The starting design was a nanobody set against a largely helical, acidic face of cytoglobin, a heme-binding globin, here from a laurasiatherian mammal.

Target sequence: MEKVPGEMEIERRERSEELSEAERKAVQATWARLYANCEDVGVAILVRFFVNFPSAKQYFSQFKHMEEPLEMERSPQLRKHACRVMGALNTVVENLHDPEKVSSVLALVGKAHALKHKVEPVYFKILSGVILEVIAEEFANDFPPETQRAWAKLRGLIYSHVTAAYKEVGWVQQVPNATTPLATQPSSGP

Starting nanobody: EVQLVESGGGLVQPGGSLRLSCAASGFSISIKAMSWVRQAPGKGLEWIGRITLLGNTNYNPSLKSLVTISRDNSKNTLYLQMNSLRAEDTATYYCATEAYRVYIGFVLDYWGQGTTVTVSS

This is the structural model for those sequences.
Amino acid sequence: MEKVPGEMEIERRERSEELSEAERKAVQATWARLYANCEDVGVAILVRFFVNFPSAKQYFSQFKHMEEPLEMERSPQLRKHACRVMGALNTVVENLHDPEKVSSVLALVGKAHALKHKVEPVYFKILSGVILEVIAEEFANDFPPETQRAWAKLRGLIYSHVTAAYKEVGWVQQVPNATTPLATQPSSGP
Amino acid sequence: EVQLVESGGGLVQPGGSLRLSCAASGFSISIKAMSWVRQAPGKGLEWIGRITLLGNTNYNPSLKSLVTISRDNSKNTLYLQMNSLRAEDTATYYCATEAYRVYIGFVLDYWGQGTTVTVSS
């Protein structure tokens, strides 16, 4: 291992690269436009997540049998969960000015998933990546590199807090290879 | 399974108008960004424009005044309206779904078979 003593402190000090005021405003401005349509956006995120990473469905008995995107889209349970995901992220985004509030919210979310739901923490990294892809698709021409970096920073901050919460409760990996992605199905386009 | 089927191509005179359709199945177009792309005979692919999940449109600047992209979510159908057509608009026209890959950019992952438009006197 190449890391020096205190690497947990170094990882926490990586939050010294926390979002600047400009980065927070960029995240908040792009987020507000999405959150106005949170159910449809949340559904788009979850359907993509489950289609591309079907192993994530193992934590949802109501979804694990679903193979077709339209079936997922129409599921009242999936739509309800989508709204919960969007609401949780909204709480983080609205409080970006208050790092202690963000840390508290994410610690609570992380601990609940580790202890109650037994979700491998890597799925937070995967889901936030899917969220970023949906955002980029929506705002392609108004998604400049500094806004992209701001969202990437937020993704890293969320994952850092979640993994810290997992370590705090003594998490032990439950499922090997949870990150194996679904192969993208190429079309026969030109 | 995801399928995209274009229609509405054919022969049209210069200065004319044409509306192409793209019928989608296996997913809802209301939750996915979609593109139109064309390929003139012997040429590379040319992106025409897109419509986002929320219904916002973006166009190739060189084509912006000639095209309009719309959709009808109740019919799960995407449209391309083309006006003031010229001989150089002769091409096979495709619709495709979009995906954004972080650090790679946009890719078009599912494609239709295309519909051919010929602009000729």
């Amino acid at each position: 291992m190449e890391k020096v003593p205190g690497e947990m402190e170094i990882e926490r000090r990586e939050r010294s690269e926390e979002l600047s005021e400009a980065e927070r405003k960029a995240v908040q401005a792009t987020w507000a436009r999405l959150y106005a349509n949170c159910e449809d956006v949340g559904v788009a995120i979850l359907v993509r997540f489950f289609v591309n990473f079907p192993s994530a469905k193992q934590y949802f008995s109501q979804f694990k049998h679903m193979e077709e995107p339209l079936e997922m889209e129409r599921s009242p349970q999936l739509r309800k969960h989508a709204c919960r995901v969007m609401g949780a992220l909204n709480t983080v985004v609205e409080n970006l000015h208050d790092p202690e509030k963000v840390s508290s919210v994410l610690a609570l979310v992380g601990k609940a998933h580790a202890l109650k739901h037994k979700v491998e923490p890597v799925y937070f990294k995967i889901l936030s990546g899917v969220i970023l892809e949906v955002i980029a698709e929506e705002f392609a021409n108004d998604f400049p590199p500094e806004t992209q970096r701001a969202w990437a920073k937020l993704r890293g901050l969320i994952y850092s807090h979640v993994t810290a919460a997992y370590k705090e409760v003594g998490w032990v990996q439950q499922v090997p290879n949870a990150t194996t992605p679904l192969a993208t199905q190429p079309s026969s386009g030109p | 399974e995801v399928q995209l089927v274009e229609s509405g191509g054919g022969l049209v005179q210069p200065g004319g108008s044409l509306r192409l359709s793209c019928a989608a199945s296996g997913f809802s177009i209301s939750i996915k960004a979609m593109s139109w792309v064309r390929q003139a005979p012997g040429k590379g692919l040319e992106w025409i424009g897109r419509i986002t999940l929320l219904g916002n449109t973006n166009y190739n600047p060189s084509l912006k005044s000639l095209v309009t992209i719309s959709r009808d979510n109740s019919k799960n159908t995407l449209y391309l309206q083309m006006n003031s057509l010229r001989a150089e608009d002769t091409a096979t026209y495709y619709c495709a779904t979009e995906a954004y890959r972080v650090y790679i950019g946009f890719v078009l992952d599912y494609w239709g078979q295309g519909t051919t438009v010929t602009v000729s006197s």

All structures and outcomes here were computed, and none was measured. Numbering is sequential along each chain and follows no antibody scheme.

The binder's CDR2 gathered around target E138, hydrogen-bonding to it through T52, N56 and the backbones of L53 and L54. In CDR3, Y100 and F106 lay along the target stretch from E133 to A140. In CDR1, I31 rested against target A44 and E73, while K32 sat near the like charge of target R48.

The first variant, Y100F in CDR3, left predicted affinity about the same. The phenylalanine kept the contact with target A136 and the backbone hydrogen bond to target E137, but no longer leaned on target E133. The hydroxyl appeared to matter little, and the start remained the working design.

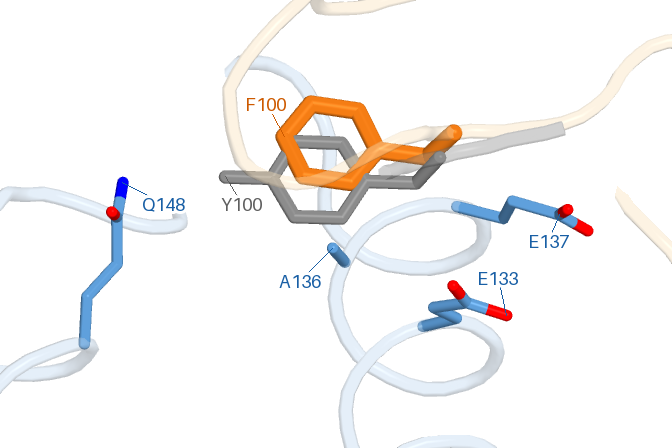
Y100F beside target E133, A136 and E137, with the old side chain in gray, the new one in orange and target residues in blue. Here and below, any dashes link polar atoms that lie close in one sampled model; the text goes by what most predictions agree on, which may be fewer bonds.

L53Y in CDR2 with R101P in CDR3 was predicted to diminish binding sharply. L53 had rested on target V41 and R101 had grazed target E133, but the variant could not be placed reliably. A bulky ring may have crowded the helix, or proline may have distorted CDR3.

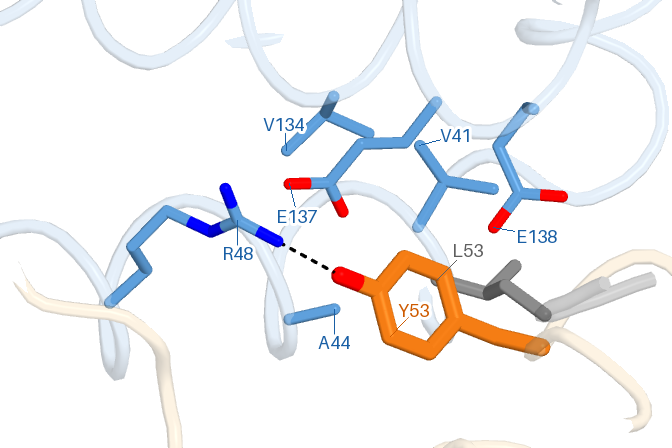
L53Y shown with target V41, A44, V134 and E138.

Pairing G26D in CDR1 with R50G in CDR2 was computed to be unfavorable. Position 26 stayed peripheral, while glycine gave up the hydrogen bond from R50 to the backbone of target E137. The pose shifted, giving binder K32 a salt bridge to target E73 but parting I31 from target A44 and Y100 from target E133. The new contacts apparently did not repay the losses.

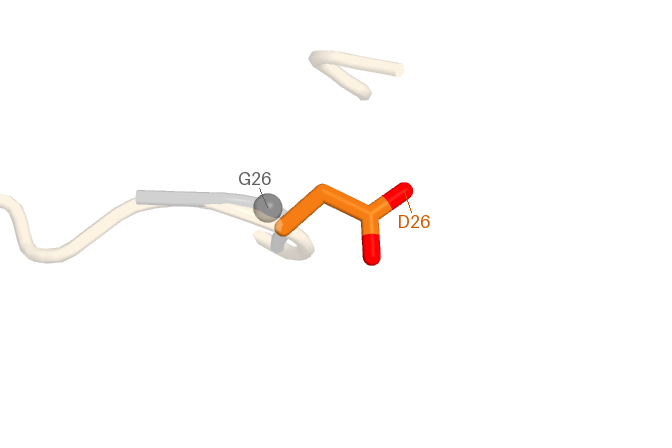
G26D, with the old binder laid onto the new pose and no target residue close enough to draw.

N56D in CDR2 with Y110G in CDR3 was computed to be roughly neutral and was not kept. A hydrogen bond to target E138 became a close approach of two negative charges, and the contact of Y110 with target S187 vanished. The binder also moved, and new hydrogen bonds to target E73 and R48 may have compensated.

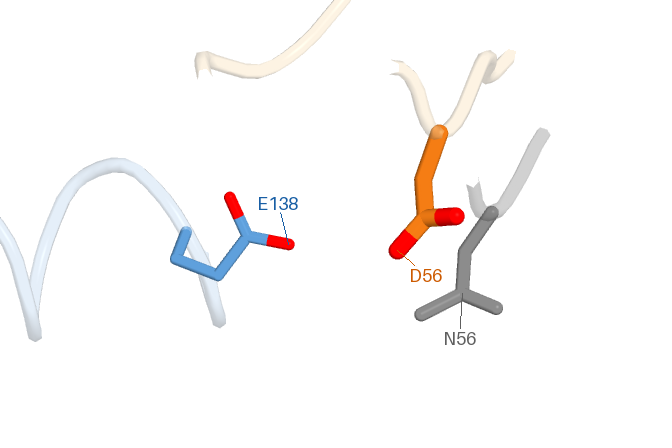
N56D next to target E138.

I31L in CDR1 with A99S in CDR3 was predicted to boost binding, and both edits entered the working design. Leucine met target A44 and E73 as isoleucine had, and serine, like alanine, only brushed target E137. Nearby, binder Y100 gained packing against E137, which suggested a subtle settling of the loop, though this pair could not show which edit was responsible.

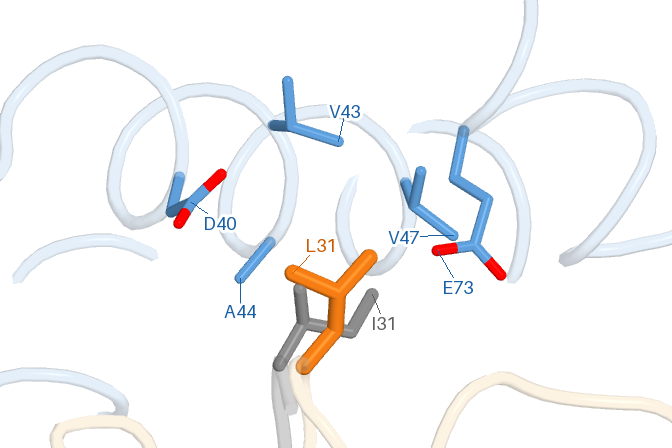
I31L among target D40, V43, A44, V47 and E73.

With A33S in CDR1 and I104S in CDR3, predicted affinity was higher, and both were carried forward. S33 came just within reach of target E137, while position 104 had no lasting target contact in either form. Binder N58 settled against target N141, and R50 lost its hydrogen bond to the target backbone. A small polar group near the glutamate or a less hydrophobic loop could have helped.

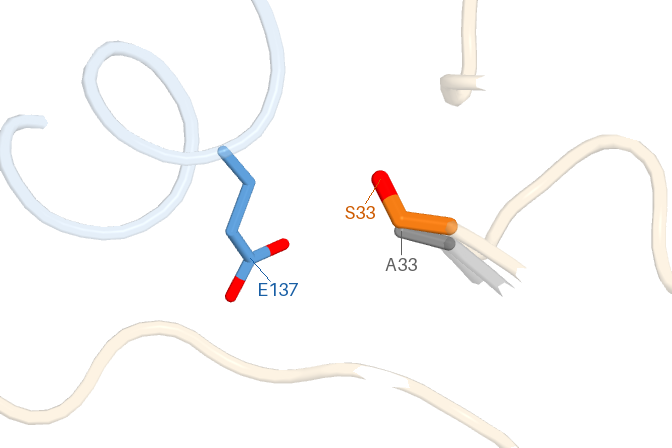
A33S beside target E137.

Predicted affinity was much lower for L54I in CDR2 combined with R101G. Isoleucine kept the contacts with target N37 and E138 but lost target L34, which leucine reached in the working design. Glycine gave up a glancing contact with target E133, and the backbone hydrogen bond from Y100 to target E137 disappeared, possibly because CDR3 had loosened.

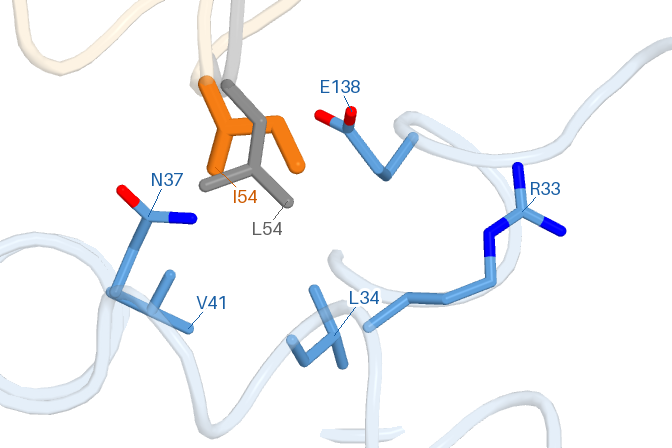
L54I among target L34, N37, V41 and E138.

R50Q with Y100K was predicted to diminish binding. Position 50 remained marginal, and lysine preserved the contacts of Y100 with target A136 and E137 but not E133. It formed no salt bridge despite the acidic surroundings. Since phenylalanine had also lost E133 without penalty, the missing ring or the R50 edit seemed a likelier cause.

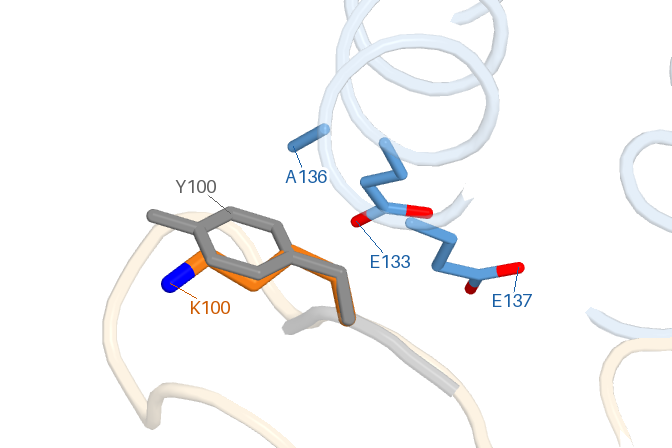
Y100K alongside target E133, A136 and E137.

The reversion L31I, together with V107A in CDR3, was computed to be unfavorable. Leucine by now touched target D40 as well as A44 and E73, and isoleucine traded D40 for target V47. Position 107 stayed off the interface. This fitted a preference for leucine's shape at 31, although an effect of V107A on the loop remained possible.

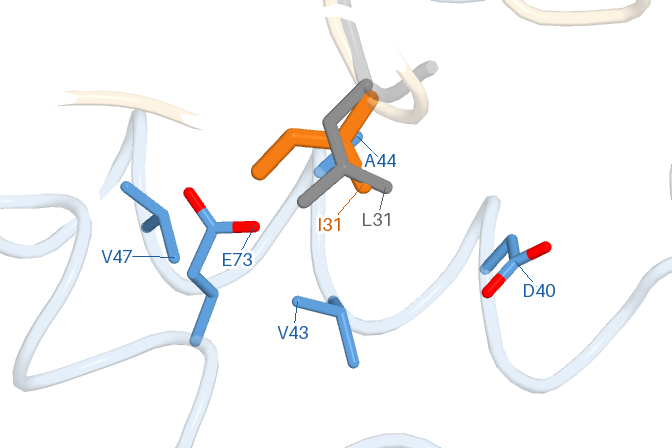
L31I among target D40, A44, V47 and E73.

S28N in CDR1 with L54I gave lower predicted affinity. Asparagine reproduced the hydrogen bonding of serine to target E73, whereas isoleucine again lost target L34. Branching next to the backbone may have kept it from reaching as far into that hydrophobic patch as leucine did.

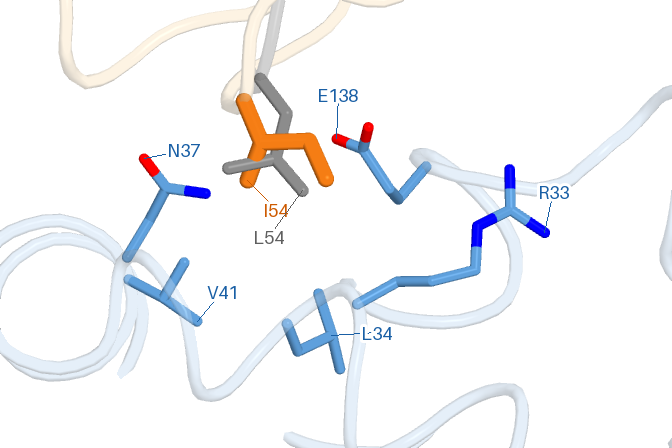
L54I shown with target R33, L34, N37 and E138.

The CDR3 edits R101E and F106M were together computed to be strongly unfavorable. F106 had spanned target A136, E137 and A140, while methionine held only E137. Glutamate at 101 lost the light contact with target E133 and put negative charge into a loop facing an acidic helix. Both reduced packing and repulsion were plausible causes.

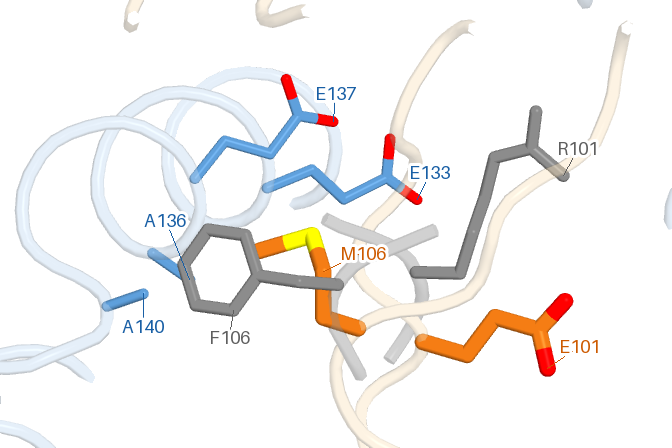
F106M and R101E with target E133, A136, E137 and A140.

Predicted affinity was lower with S33A and S99R. Both serines had only skimmed target E137, as did the restored alanine, while arginine formed a salt bridge with target E133. Binder N58 left target N141. The added charge pair apparently did not make up for replacing the small hydroxyl side chains.

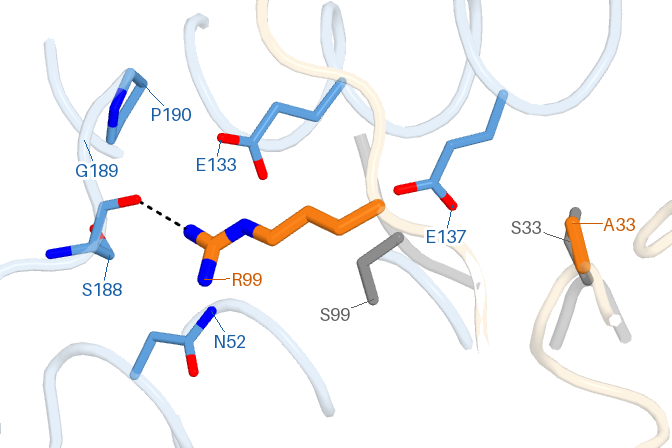
S99R and S33A with target E133 and E137.

R50P with L54F was predicted to diminish binding greatly. Phenylalanine kept target L34 and E138 and exchanged N37 for V41 and F139, while proline lost a faint contact with target A140. These contacts did not explain so large a drop. Proline may have strained the strand leading into CDR2, but the larger ring could not be cleared of blame.

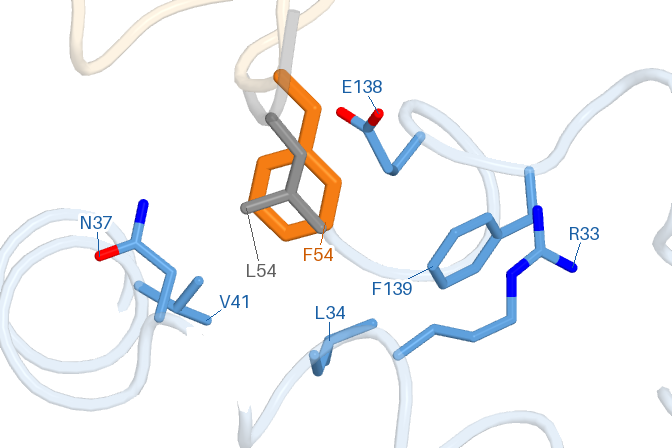
L54F among target L34, N37, V41, E138 and F139.

The lone reversion S99A was computed to be unfavorable. Either residue made only slight contact with target E137, so direct contacts offered little explanation, but this variant isolated a benefit of serine, perhaps in supporting the loop's shape. The hydrogen bond from binder R50 to the backbone of target E137 returned, as in several other rejected variants, so it was a poor guide to outcome.

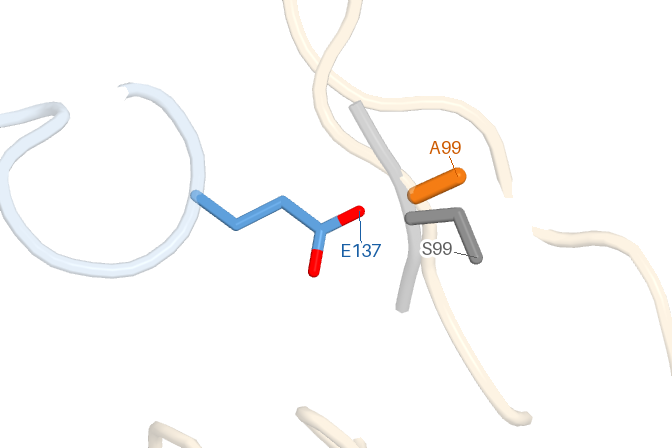
S99A beside target E137.

L54I with N56K lowered predicted affinity. Target L34 was lost once more, and lysine exchanged the hydrogen bond of N56 to target E138 for a place near the positive charge of target R33. Even on an acidic face, an added lysine could meet a basic neighbor.

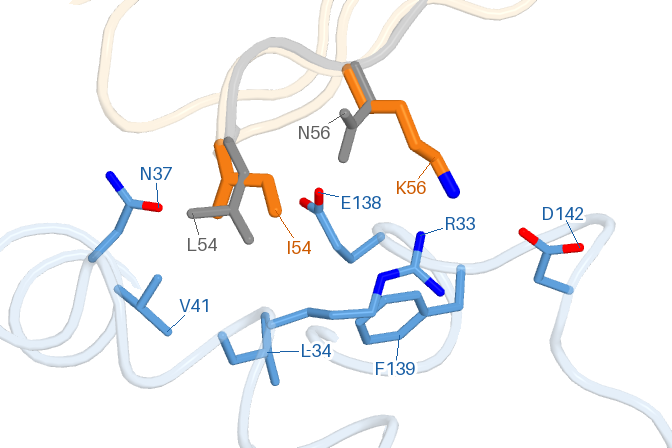
L54I and N56K with target R33, L34, N37 and E138.

E98K and F106Y, both in CDR3, left predicted affinity essentially unchanged and were not adopted. Where glutamate had hardly reached target E137, lysine formed a salt bridge with it, but also approached target R48. Tyrosine lost the packing of F106 across target A136, E137 and A140. Gains and losses may have cancelled.

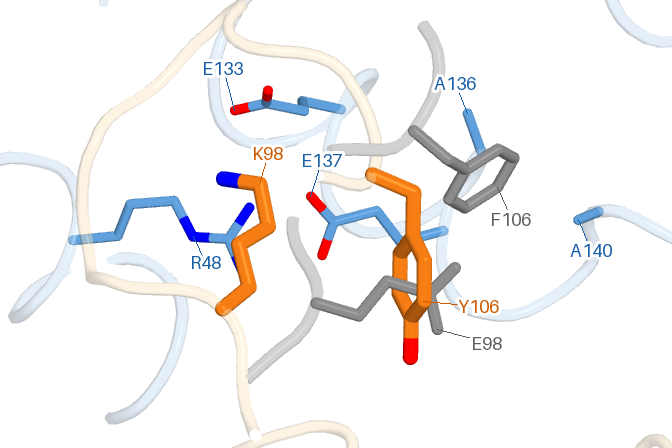
F106Y and E98K with target R48, A136, E137 and A140.

The single CDR3 edit V102L was predicted to boost binding and joined the working design. Valine had only grazed target E133. Leucine lay against target G129, L132 and E133 and made a backbone hydrogen bond to E133, while binder R50 gained packing against target A140. The extra carbon probably let the side chain reach the shallow surface left by the helix's glycine.

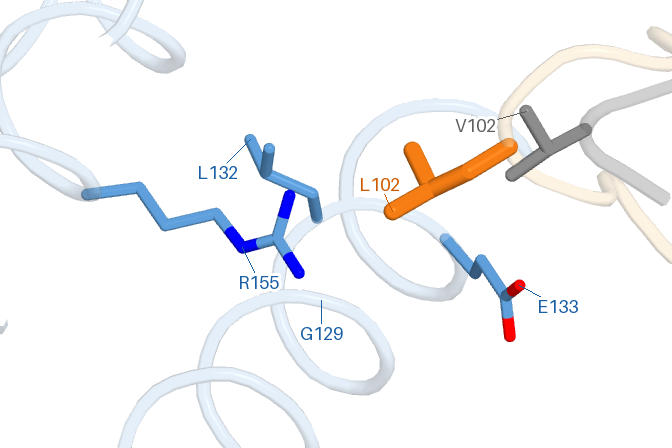
V102L among target G129, L132, E133 and R155.

That variant was the best overall. It carried I31L, A33S, A99S, V102L and I104S, its interface was modelled with confidence, and its predicted affinity was much higher than that of the start.

Final nanobody: EVQLVESGGGLVQPGGSLRLSCAASGFSISLKSMSWVRQAPGKGLEWIGRITLLGNTNYNPSLKSLVTISRDNSKNTLYLQMNSLRAEDTATYYCATESYRLYSGFVLDYWGQGTTVTVSS

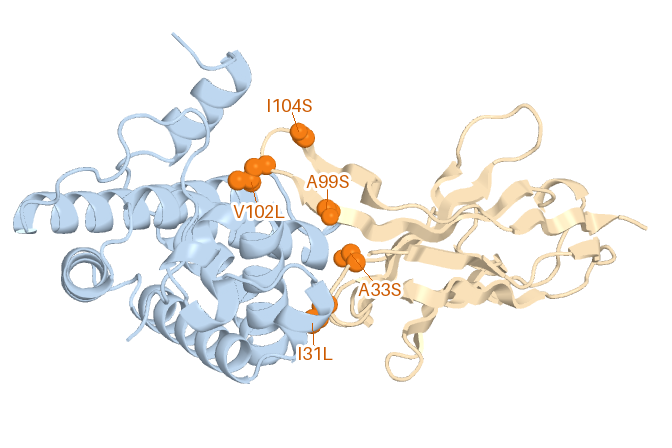
The whole final complex, with the target in pale blue, the binder in pale orange and side chains that differ from the start as orange spheres.

Against this target, the predictions favored neutral hydrogen-bonding groups around the glutamates and well-fitted hydrophobic side chains along the helices. In CDR2, that meant T52 and N56 bonded to target E138, with leucines at 53 and 54 covering target V41 and L34. In CDR1, it meant a hydrogen-bonding residue at 28 for target E73 and probably leucine at 31 over target D40 and A44. In CDR3, it meant an aromatic ring at 100 and probably phenylalanine at 106 beside target E137. The clearest preferences, each shown by a single edit, were serine at 99 and leucine at 102.

The predictions argued against isoleucine at 54, prolines at 50 or 101, and replacing R101, which accompanied a large drop every time despite that residue's slight contact. All of those edits came paired with others, so the blame remained an inference. Nor did the predictions favor simply adding positive charge to meet the acidic surface, since no variant that gained a salt bridge surpassed the working design.